The target was Lipoprotein, from Pseudomonadaceae, possibly a single domain of it.

Target sequence: MPRILLLAMAALLSACASEPEKEAPPPPTVVQLQIEASADLNALPGGAGTPVRVRLYELRNATTFSRADYFSLVDKAQATLAADLVAQDELLVKPSDRQMQERTLDEGTRQFGIVVGYRELDAAVWRDVITVPLNQTSAYSLKFGARGVTVAPAPITEH

Starting minibinder sequence: EEEIFELFEELYEEFKDNPKFRFKLDNYFDMFTYFEEQGENEEDADEIYEQLLEIYEIYRKYKREQ

In silico complex, binder last:
Amino acid sequence: MPRILLLAMAALLSACASEPEKEAPPPPTVVQLQIEASADLNALPGGAGTPVRVRLYELRNATTFSRADYFSLVDKAQATLAADLVAQDELLVKPSDRQMQERTLDEGTRQFGIVVGYRELDAAVWRDVITVPLNQTSAYSLKFGARGVTVAPAPITEH
Amino acid sequence: EEEIFELFEELYEEFKDNPKFRFKLDNYFDMFTYFEEQGENEEDADEIYEQLLEIYEIYRKYKREQ
């Protein structure tokens, strides 16, 4: 058994070194939406609350979104927003609704746009935009009143 | 009723190329279904139905006169 065979066995033992650690992917971007609607949401002239359609937009850039008219955003979103549009969704909000939603956003998303289908568009605050911090969870209060949406930061809810 | 949903379907088809009118139809549909679901505002649901019938009749008269 020549010394060459012993050297080969030692070389094989040295090959058990651990492999380099793989780079971890960045954390997801998550938004928690606390949705509240007033009893007089989207009210008729007599004061009775009515439901409203709320549309949510994931955006790479909010410049065009902030300038466009309601119908361009709702009926022609892809043509209007083009490469700025990452994703969109729609929900129905009813008078006195209280909901919590959690959404994982696309990694290309930088802003979160909100469009609200109030009956009296000209008299309503029907649009808002949130700049979303990347790779972390953030929480927002979305309050839908008689003729306007209000957005504010909110405490993060664990799990 | 079945007849109200047939009216909505006819109005959506008649106004499919008019985004502002479809927006109004969506509002009427959502209000009607919400008030029916609540049960306590049946008068408001009936009023919405009557408004839709009036709009449809005006539209039909206009088309006949063209």
């Amino acid at each position: 058994m020549p010394r060459i065979l012993l050297l080969a066995m030692a070389a094989l033992l040295s090959a058990c070194a651990s492999e380099p650690e793989k780079e971890a992917p960045p954390p997801p971007t998550v938004v928690q939406l606390q949705i509240e609607a007033s009893a007089d949401l989207n009210a008729l002239p007599g004061g009775a609350g009515t439901p409203v359609r709320v549309r949510l937009y994931e955006l790479r850039n909010a410049t065009t979104f902030s300038r466009a008219d309601y119908f361009s955003l709702v009926d022609k979103a892809q043509a209007t927003l083009a490469a700025d549009l990452v994703a969109q969704d729609e929900l129905l909000v009813k008078p006195s609704d209280r909901q919590m939603q959690e959404r994982t956003l696309d990694e290309g998303t930088r802003q979160f746009g909100i469009v609200v289908g109030y009956r009296e568009l000209d008299a309503a605050v029907w649009r808002d935009v949130i700049t979303v911090p990347l790779n972390q969870t953030s929480a927002y209060s979305l309050k839908f009143g008689a003729r306007g949406v209000t957005v504010a930061p909110a405490p993060i809810t664990e799990h | 009723e079945e007849e109200i949903f047939e009216l909505f379907e006819e109005l959506y088809e008649e106004f499919k190329d008019n985004p502002k009118f479809r927006f109004k139809l969506d509002n009427y549909f959502d209000m009607f279904t919400y008030f029916e679901e609540q049960g306590e505002n049946e008068e408001d649901a009936d009023e919405i139905y009557e408004q839709l019938l009036e709009i449809y009749e005006i539209y039909r008269k206009y088309k006949r006169e063209q």

All structures and binding outcomes here were computational predictions, with no experimental measurements behind them.

## Mutant 1

K20F with D30Y was predicted to diminish binding sharply, and the starting design remained the template. On the binder's second helix, Lys20 had rested against target Phe71, and Asp30 had formed a salt bridge with target Arg53. The mutant could not be placed reliably on the target, so its contacts were unknown. Tyrosine lacks the charge to pair with Arg53, a plausible cost, but the two mutations were not separated.

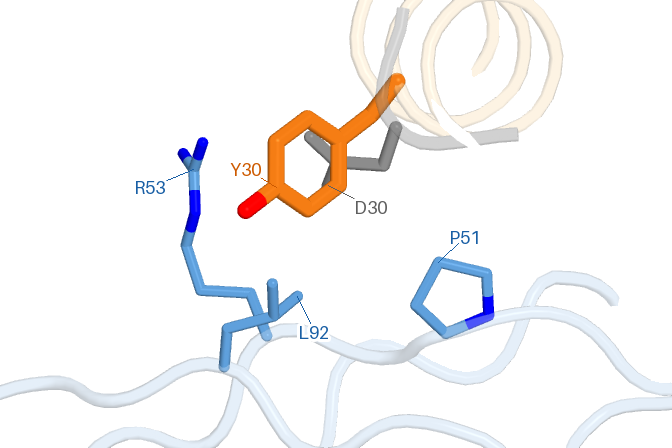
D30Y near target Pro51, Arg53 and Leu92, with the old side chain in gray, the new one in orange and target residues in blue. Here and below, any dashes link polar atoms that lie close in one sampled model; some don't hold up in repeat predictions, and the text doesn't count them.

## Mutant 2

P19W with K20M gave a poorer predicted binder and was dropped. Binder Pro19 had only grazed target Phe71 and Asp75, whereas the large tryptophan ring lay against Phe71. Met20, however, lost the lysine's contact with that same residue, and binder Asp26 lost its salt bridge to target Arg53. The new aromatic contact apparently did not offset these losses.

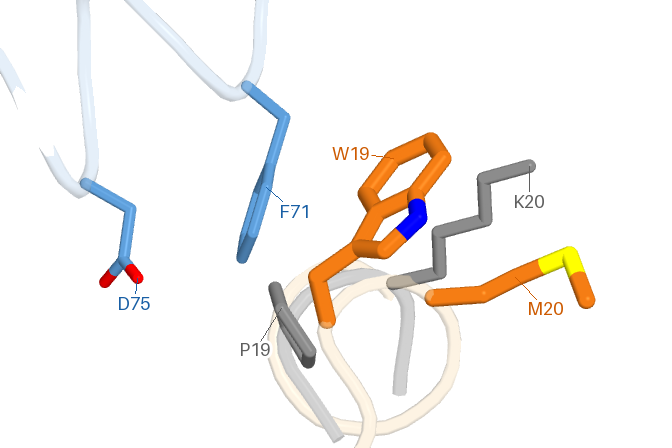
P19W and K20M with target Phe71 and Asp75.

## Mutant 3

With R22M and M31A, predicted affinity increased, and this mutant became the template. Met22 gave up the arginine's salt bridge to target Asp75. Further along the second helix, Met31 had touched target Leu44 and Thr50, while the smaller alanine touched only Thr50.

Binder Asp26 lost its pairing with target Arg53, but three other binder residues gained contacts. Phe23 reached target Tyr118, Lys24 formed a salt bridge with target Glu120, and Asn27 hydrogen-bonded to the backbone of target Gly117. Less bulk at position 31 may have let the helix settle against this target loop, although neither mutation was tried alone.

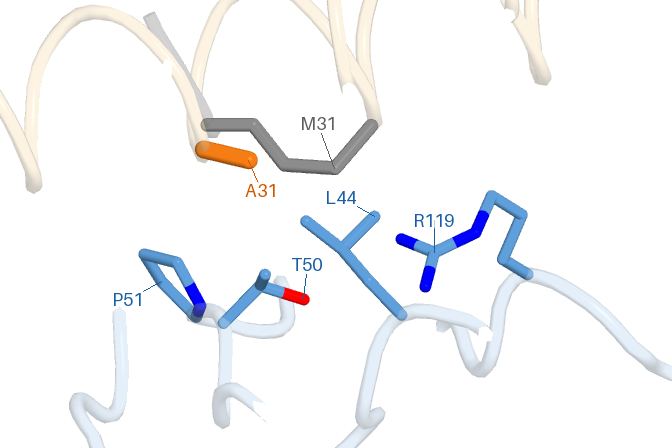
M31A with target Leu44, Thr50, Pro51 and Arg119.

## Mutant 4

E47D left predicted affinity essentially unchanged, and the template kept its glutamate. From the binder's third helix, Glu47 lay against target Leu44 and hydrogen-bonded to the backbone of target Gly46. Aspartate, shorter by one carbon but with the same carboxylate, made both contacts too.

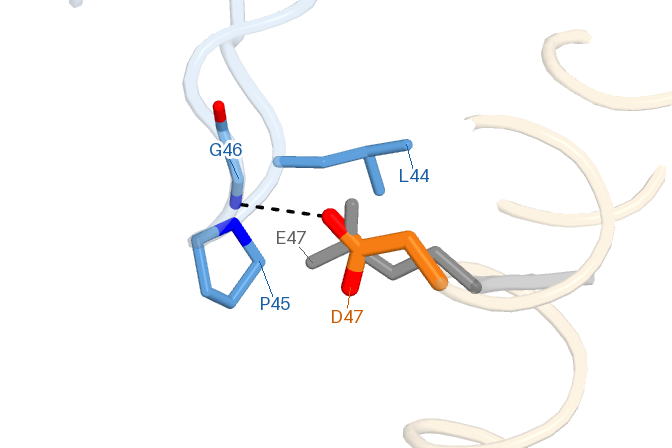
E47D beside target Leu44, Pro45 and Gly46.

## Mutant 5

Y34H with E47K produced a much poorer predicted binder, which was set aside. Binder Tyr34 had covered target Pro51, Lys94 and Pro95, and the smaller histidine kept only the prolines. Lys47 made no lasting contact, probably in part because its charged amine cannot accept a backbone hydrogen bond as a carboxylate can.

The losses extended to the target's 118–120 segment, where binder Phe23 left Tyr118, Asn27 lost its hydrogen bond to Arg119, and Lys24 parted from Glu120. Either mutation could have been responsible.

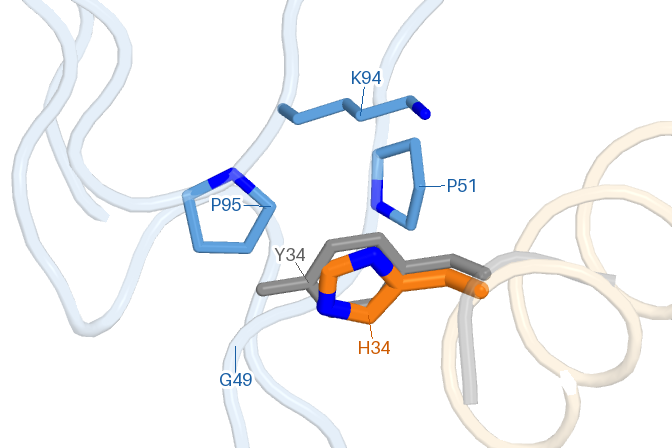
Y34H with target Gly49, Pro51, Lys94 and Pro95.

## Mutant 6

Combining N27Y and E47V lowered predicted affinity steeply, so the template stood. Binder Asn27 had hydrogen-bonded to target Asn42, Arg119 and the Gly117 backbone. Tyrosine traded that network for one hydrogen bond to target Thr50 and packing against Leu44, Thr50 and Arg119. Val47 only brushed target Leu44 and lost the Gly46 hydrogen bond.

Binder Phe23 also slipped off target Tyr118 and Arg119, and the salt bridge from binder Lys24 broke. A compact amide seemed to suit this polar site better than a ring, though the valine clouded the comparison.

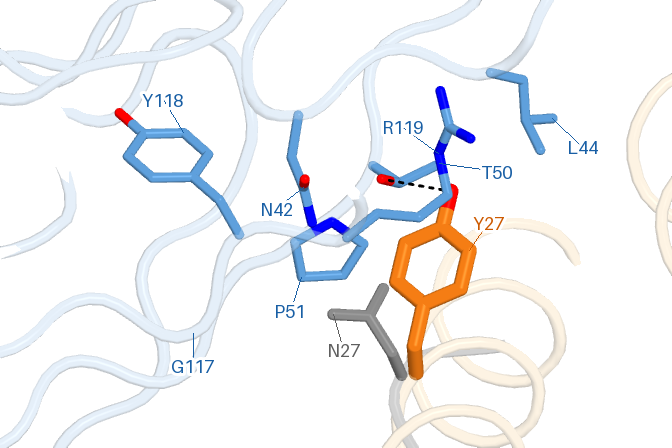
N27Y among target Asn42, Leu44, Thr50, Pro51 and Gly117 to Arg119.

## Mutant 7

A45I with E57D was predicted to boost binding, and both mutations entered the template. The two positions lay on the binder's third helix and had no consistent contact with the target before or after. The contacts therefore did not explain the gain.

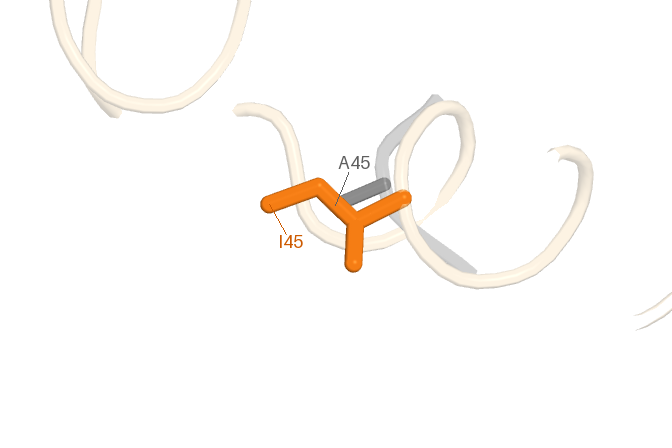
A45I, with no target residue close enough to be drawn.

## Mutant 8

P19W paired with N27D was predicted to diminish binding greatly and was not kept. Binder Trp19 pressed against target Phe71 and Asp75, which proline had hardly reached. Asp27 still lay against target Arg119 but made none of the asparagine's hydrogen bonds. The binder shifted on the target, and its Phe23 lost target Tyr70, Gly117 and Tyr118.

Aspartate matches asparagine in size but cannot donate a hydrogen bond, which may have undone the network despite a favorable charge beside Arg119. Trp19 had also been present in an unfavorable mutant before and could have contributed.

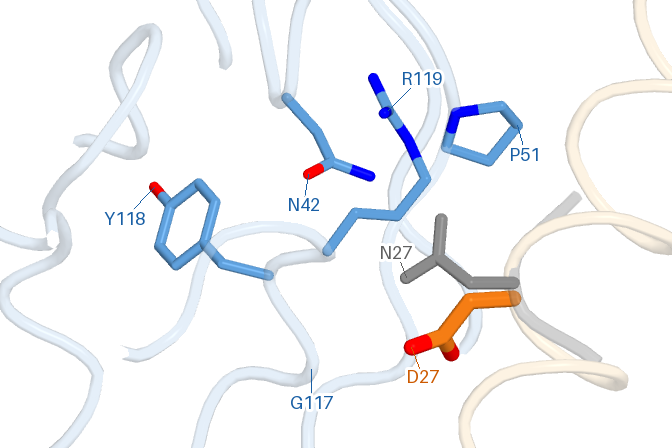
N27D with target Asn42, Pro51 and Gly117 to Arg119.

## Mutant 9

E47D, applied to the updated template, made no appreciable difference to predicted binding and was not adopted. Like the glutamate, binder Asp47 touched target Leu44 and hydrogen-bonded to the backbone of target Gly46.

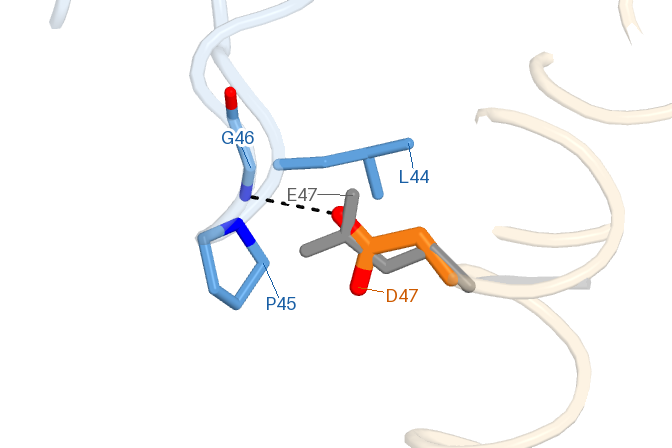
E47D next to target Leu44, Pro45 and Gly46.

## Mutant 10

For F23M with E47F, predicted affinity decreased, leaving the template as it was. Binder Phe23 had bridged the target's helical Tyr70 and Phe71 and its loop residues Gly117, Tyr118, Arg119 and Leu121. Methionine retained only Tyr70, Phe71 and Leu121, suggesting that a flexible chain filled the site less well than a broad ring.

Phe47 touched target Leu44 and Pro45 but could not hydrogen-bond to Gly46. Binder Tyr28 and Ile48 lost target Leu44, and binder Gln51 lost target Pro45, while binder Pro19 gained target Phe71. With both regions disturbed, neither mutation could be singled out.

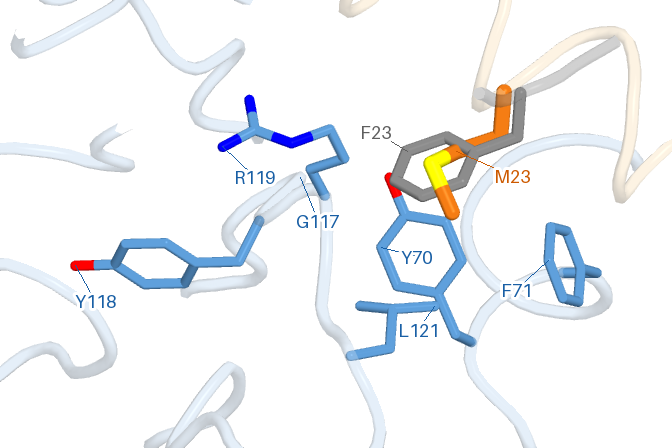
F23M with target Tyr70, Phe71, Gly117 to Arg119 and Leu121.

## Mutant 11

K20R gave about as good a predicted binder as the template, which retained lysine. Both long, positively charged side chains lay against target Phe71, consistent with the neutral result.

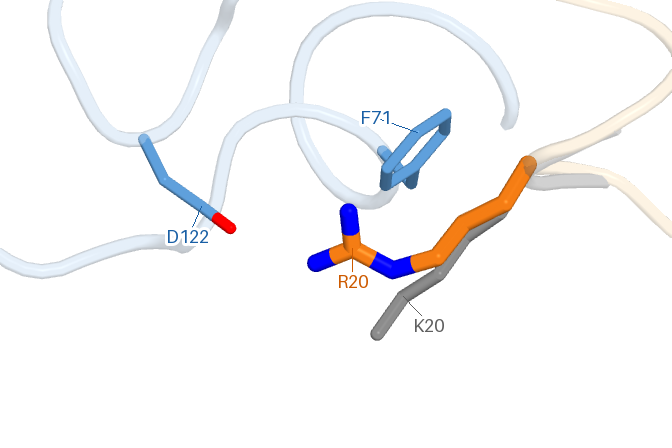
K20R with target Phe71 and Asp122.

## Mutant 12

R64A made a better predicted binder and was carried forward as the template. Neither arginine nor alanine at this position, near the end of the binder's third helix, engaged the target. Alanine favors helices and the mutation removed a positive charge, but the contacts offered no explanation.

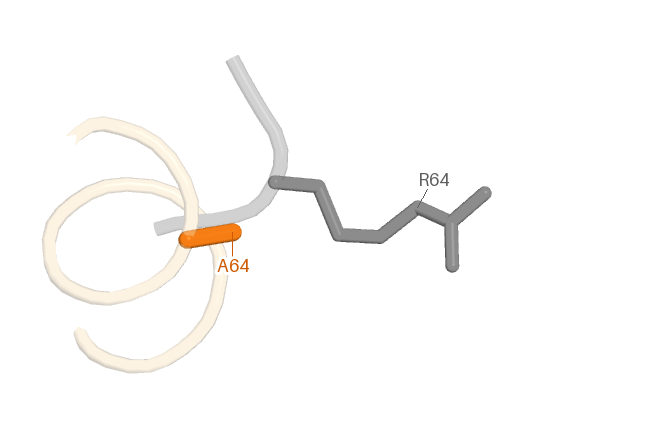
R64A, with no target residue within drawing range.

## Mutant 13

F23V with K24E caused a large fall in predicted affinity, and both were discarded. Like methionine, binder Val23 kept target Tyr70, Phe71 and Leu121 but missed Gly117 to Arg119. Binder Lys24 had hydrogen-bonded to the target's Arg119 backbone and paired with Glu120. Glutamate did neither and was probably repelled by Glu120.

Binder Asn27 lost its hydrogen bond to target Arg119 as well, while binder Pro19 picked up target Phe71. Both mutations removed contacts with the same loop, so their shares of the cost were unclear.

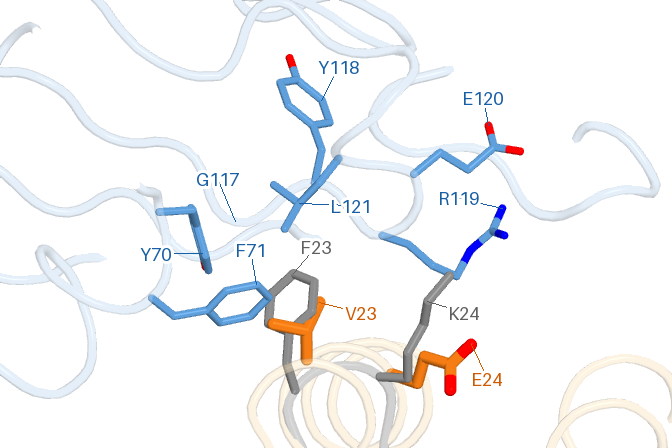
F23V and K24E with target Tyr70, Phe71 and Gly117 to Leu121.

## Mutant 14

E47D on the template carrying Ala64 was predicted to diminish binding, so Glu47 stayed. Binder Asp47 preserved the contacts with target Leu44 and Gly46, which left the decline unexplained. The mutation had been neutral on earlier templates and never an advantage.

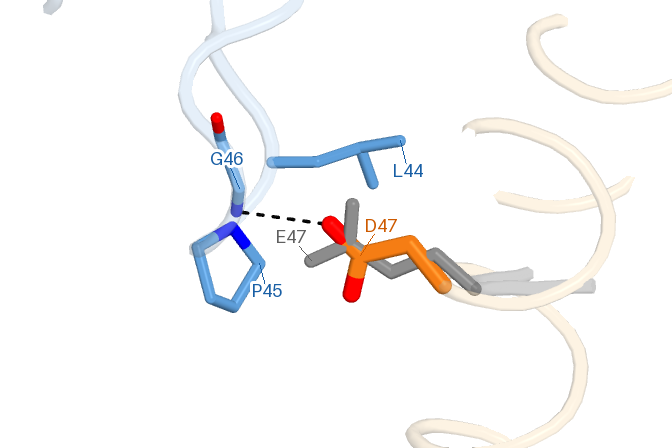
E47D alongside target Leu44, Pro45 and Gly46.

## Mutant 15

K20R on this same template yielded a poorer predicted binder and was rejected. Binder Arg20 kept the contact with target Phe71 and added a salt bridge to target Asp122. The contacts did not account for the loss, and the extra ion pair brought no net predicted benefit.

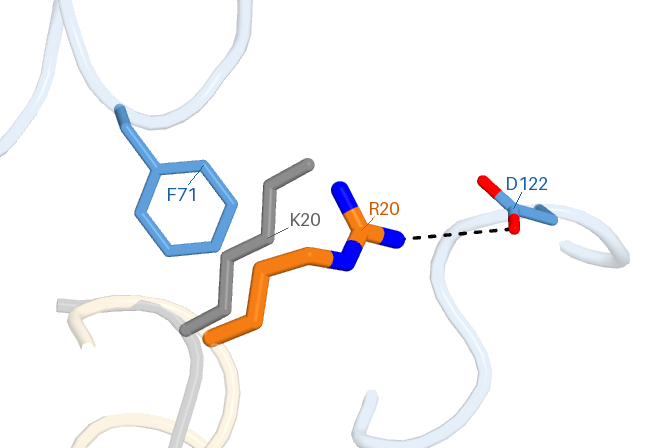
K20R near target Phe71 and Asp122.

## Mutant 16

With A31I, predicted affinity decreased sharply, and alanine was retained. Isoleucine touched target Thr50 as alanine had, but binder Phe23 lost target Tyr118 and Arg119, and binder Lys24 lost target Glu120. This single mutation suggested that added bulk at position 31 disturbed how the rest of the helix sat on the target.

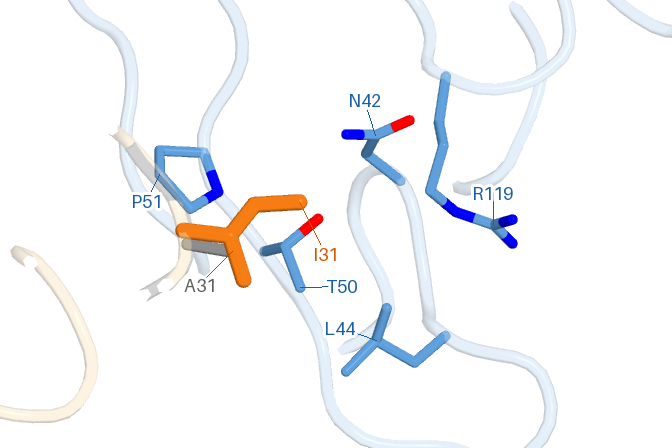
A31I with target Asn42, Leu44, Thr50, Pro51 and Arg119.

## Mutant 17

A31V was a far poorer predicted binder than the template and was not taken up. Valine maintained the contact with target Thr50, but binder Phe35 lost its own. Binder Phe23 left target Tyr118, and binder Asn27 lost its hydrogen bond to target Asn42. Even two extra methyl groups seemed too much here, although the weaker helix preference of valine and isoleucine may also have mattered.

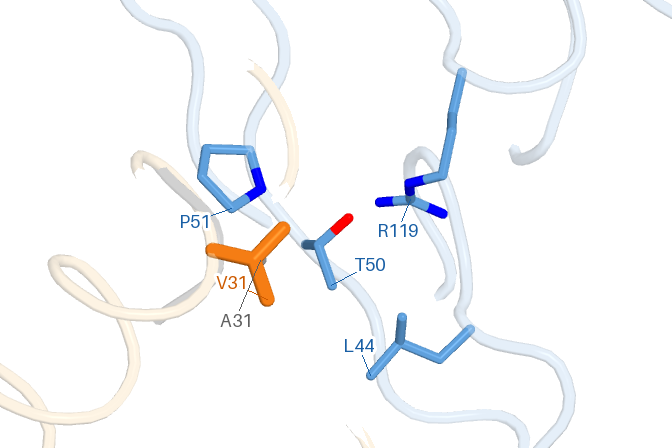
A31V with target Leu44, Thr50, Pro51 and Arg119.

## The final design and what the target favors

The best design was mutant 12, carrying R22M, M31A, A45I, E57D and R64A. It was a much better predicted binder than the starting design, with a confidently modelled interface.

Final sequence: EEEIFELFEELYEEFKDNPKFMFKLDNYFDAFTYFEEQGENEEDIDEIYEQLLEIYDIYRKYKAEQ

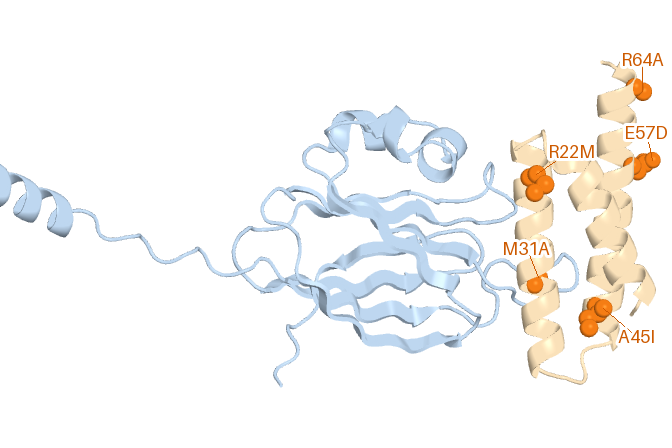
The whole final complex, with the target in pale blue, the binder in pale orange and side chains that differ from the start as orange spheres.

The predictions favored an interface carried by the binder's second helix. They preferred an aromatic ring at position 23, spanning target Tyr70, Phe71 and the 117–121 loop, and a positive side chain at 24 facing target Glu120. Asparagine suited position 27, hydrogen-bonding to target Asn42, Gly117 and Arg119. These preferences were inferred from double mutants. The most direct evidence was for a very small residue at binder position 31, against target Thr50.

Around that core, the best design placed Lys20 on target Phe71, Tyr34 over target Pro51, Lys94 and Pro95, and Tyr28 and Phe35 against target Leu44. Its acidic Asp30 and Glu37 met target Arg53 and Lys94, respectively. On the third helix, glutamate was favored at 47 beside the target's Gly46 backbone, with Ile48 and Gln51 touching the same loop.

The predictions argued against branched side chains at binder position 31 and, less directly, against tryptophan at 19, a smaller residue at 23, a negative charge at 24, or losing the amide at 27 or the carboxylate at 47. Added contacts did not reliably raise predicted affinity, whereas the favored designs preserved the packing and hydrogen bonds along the target's 117–121 loop.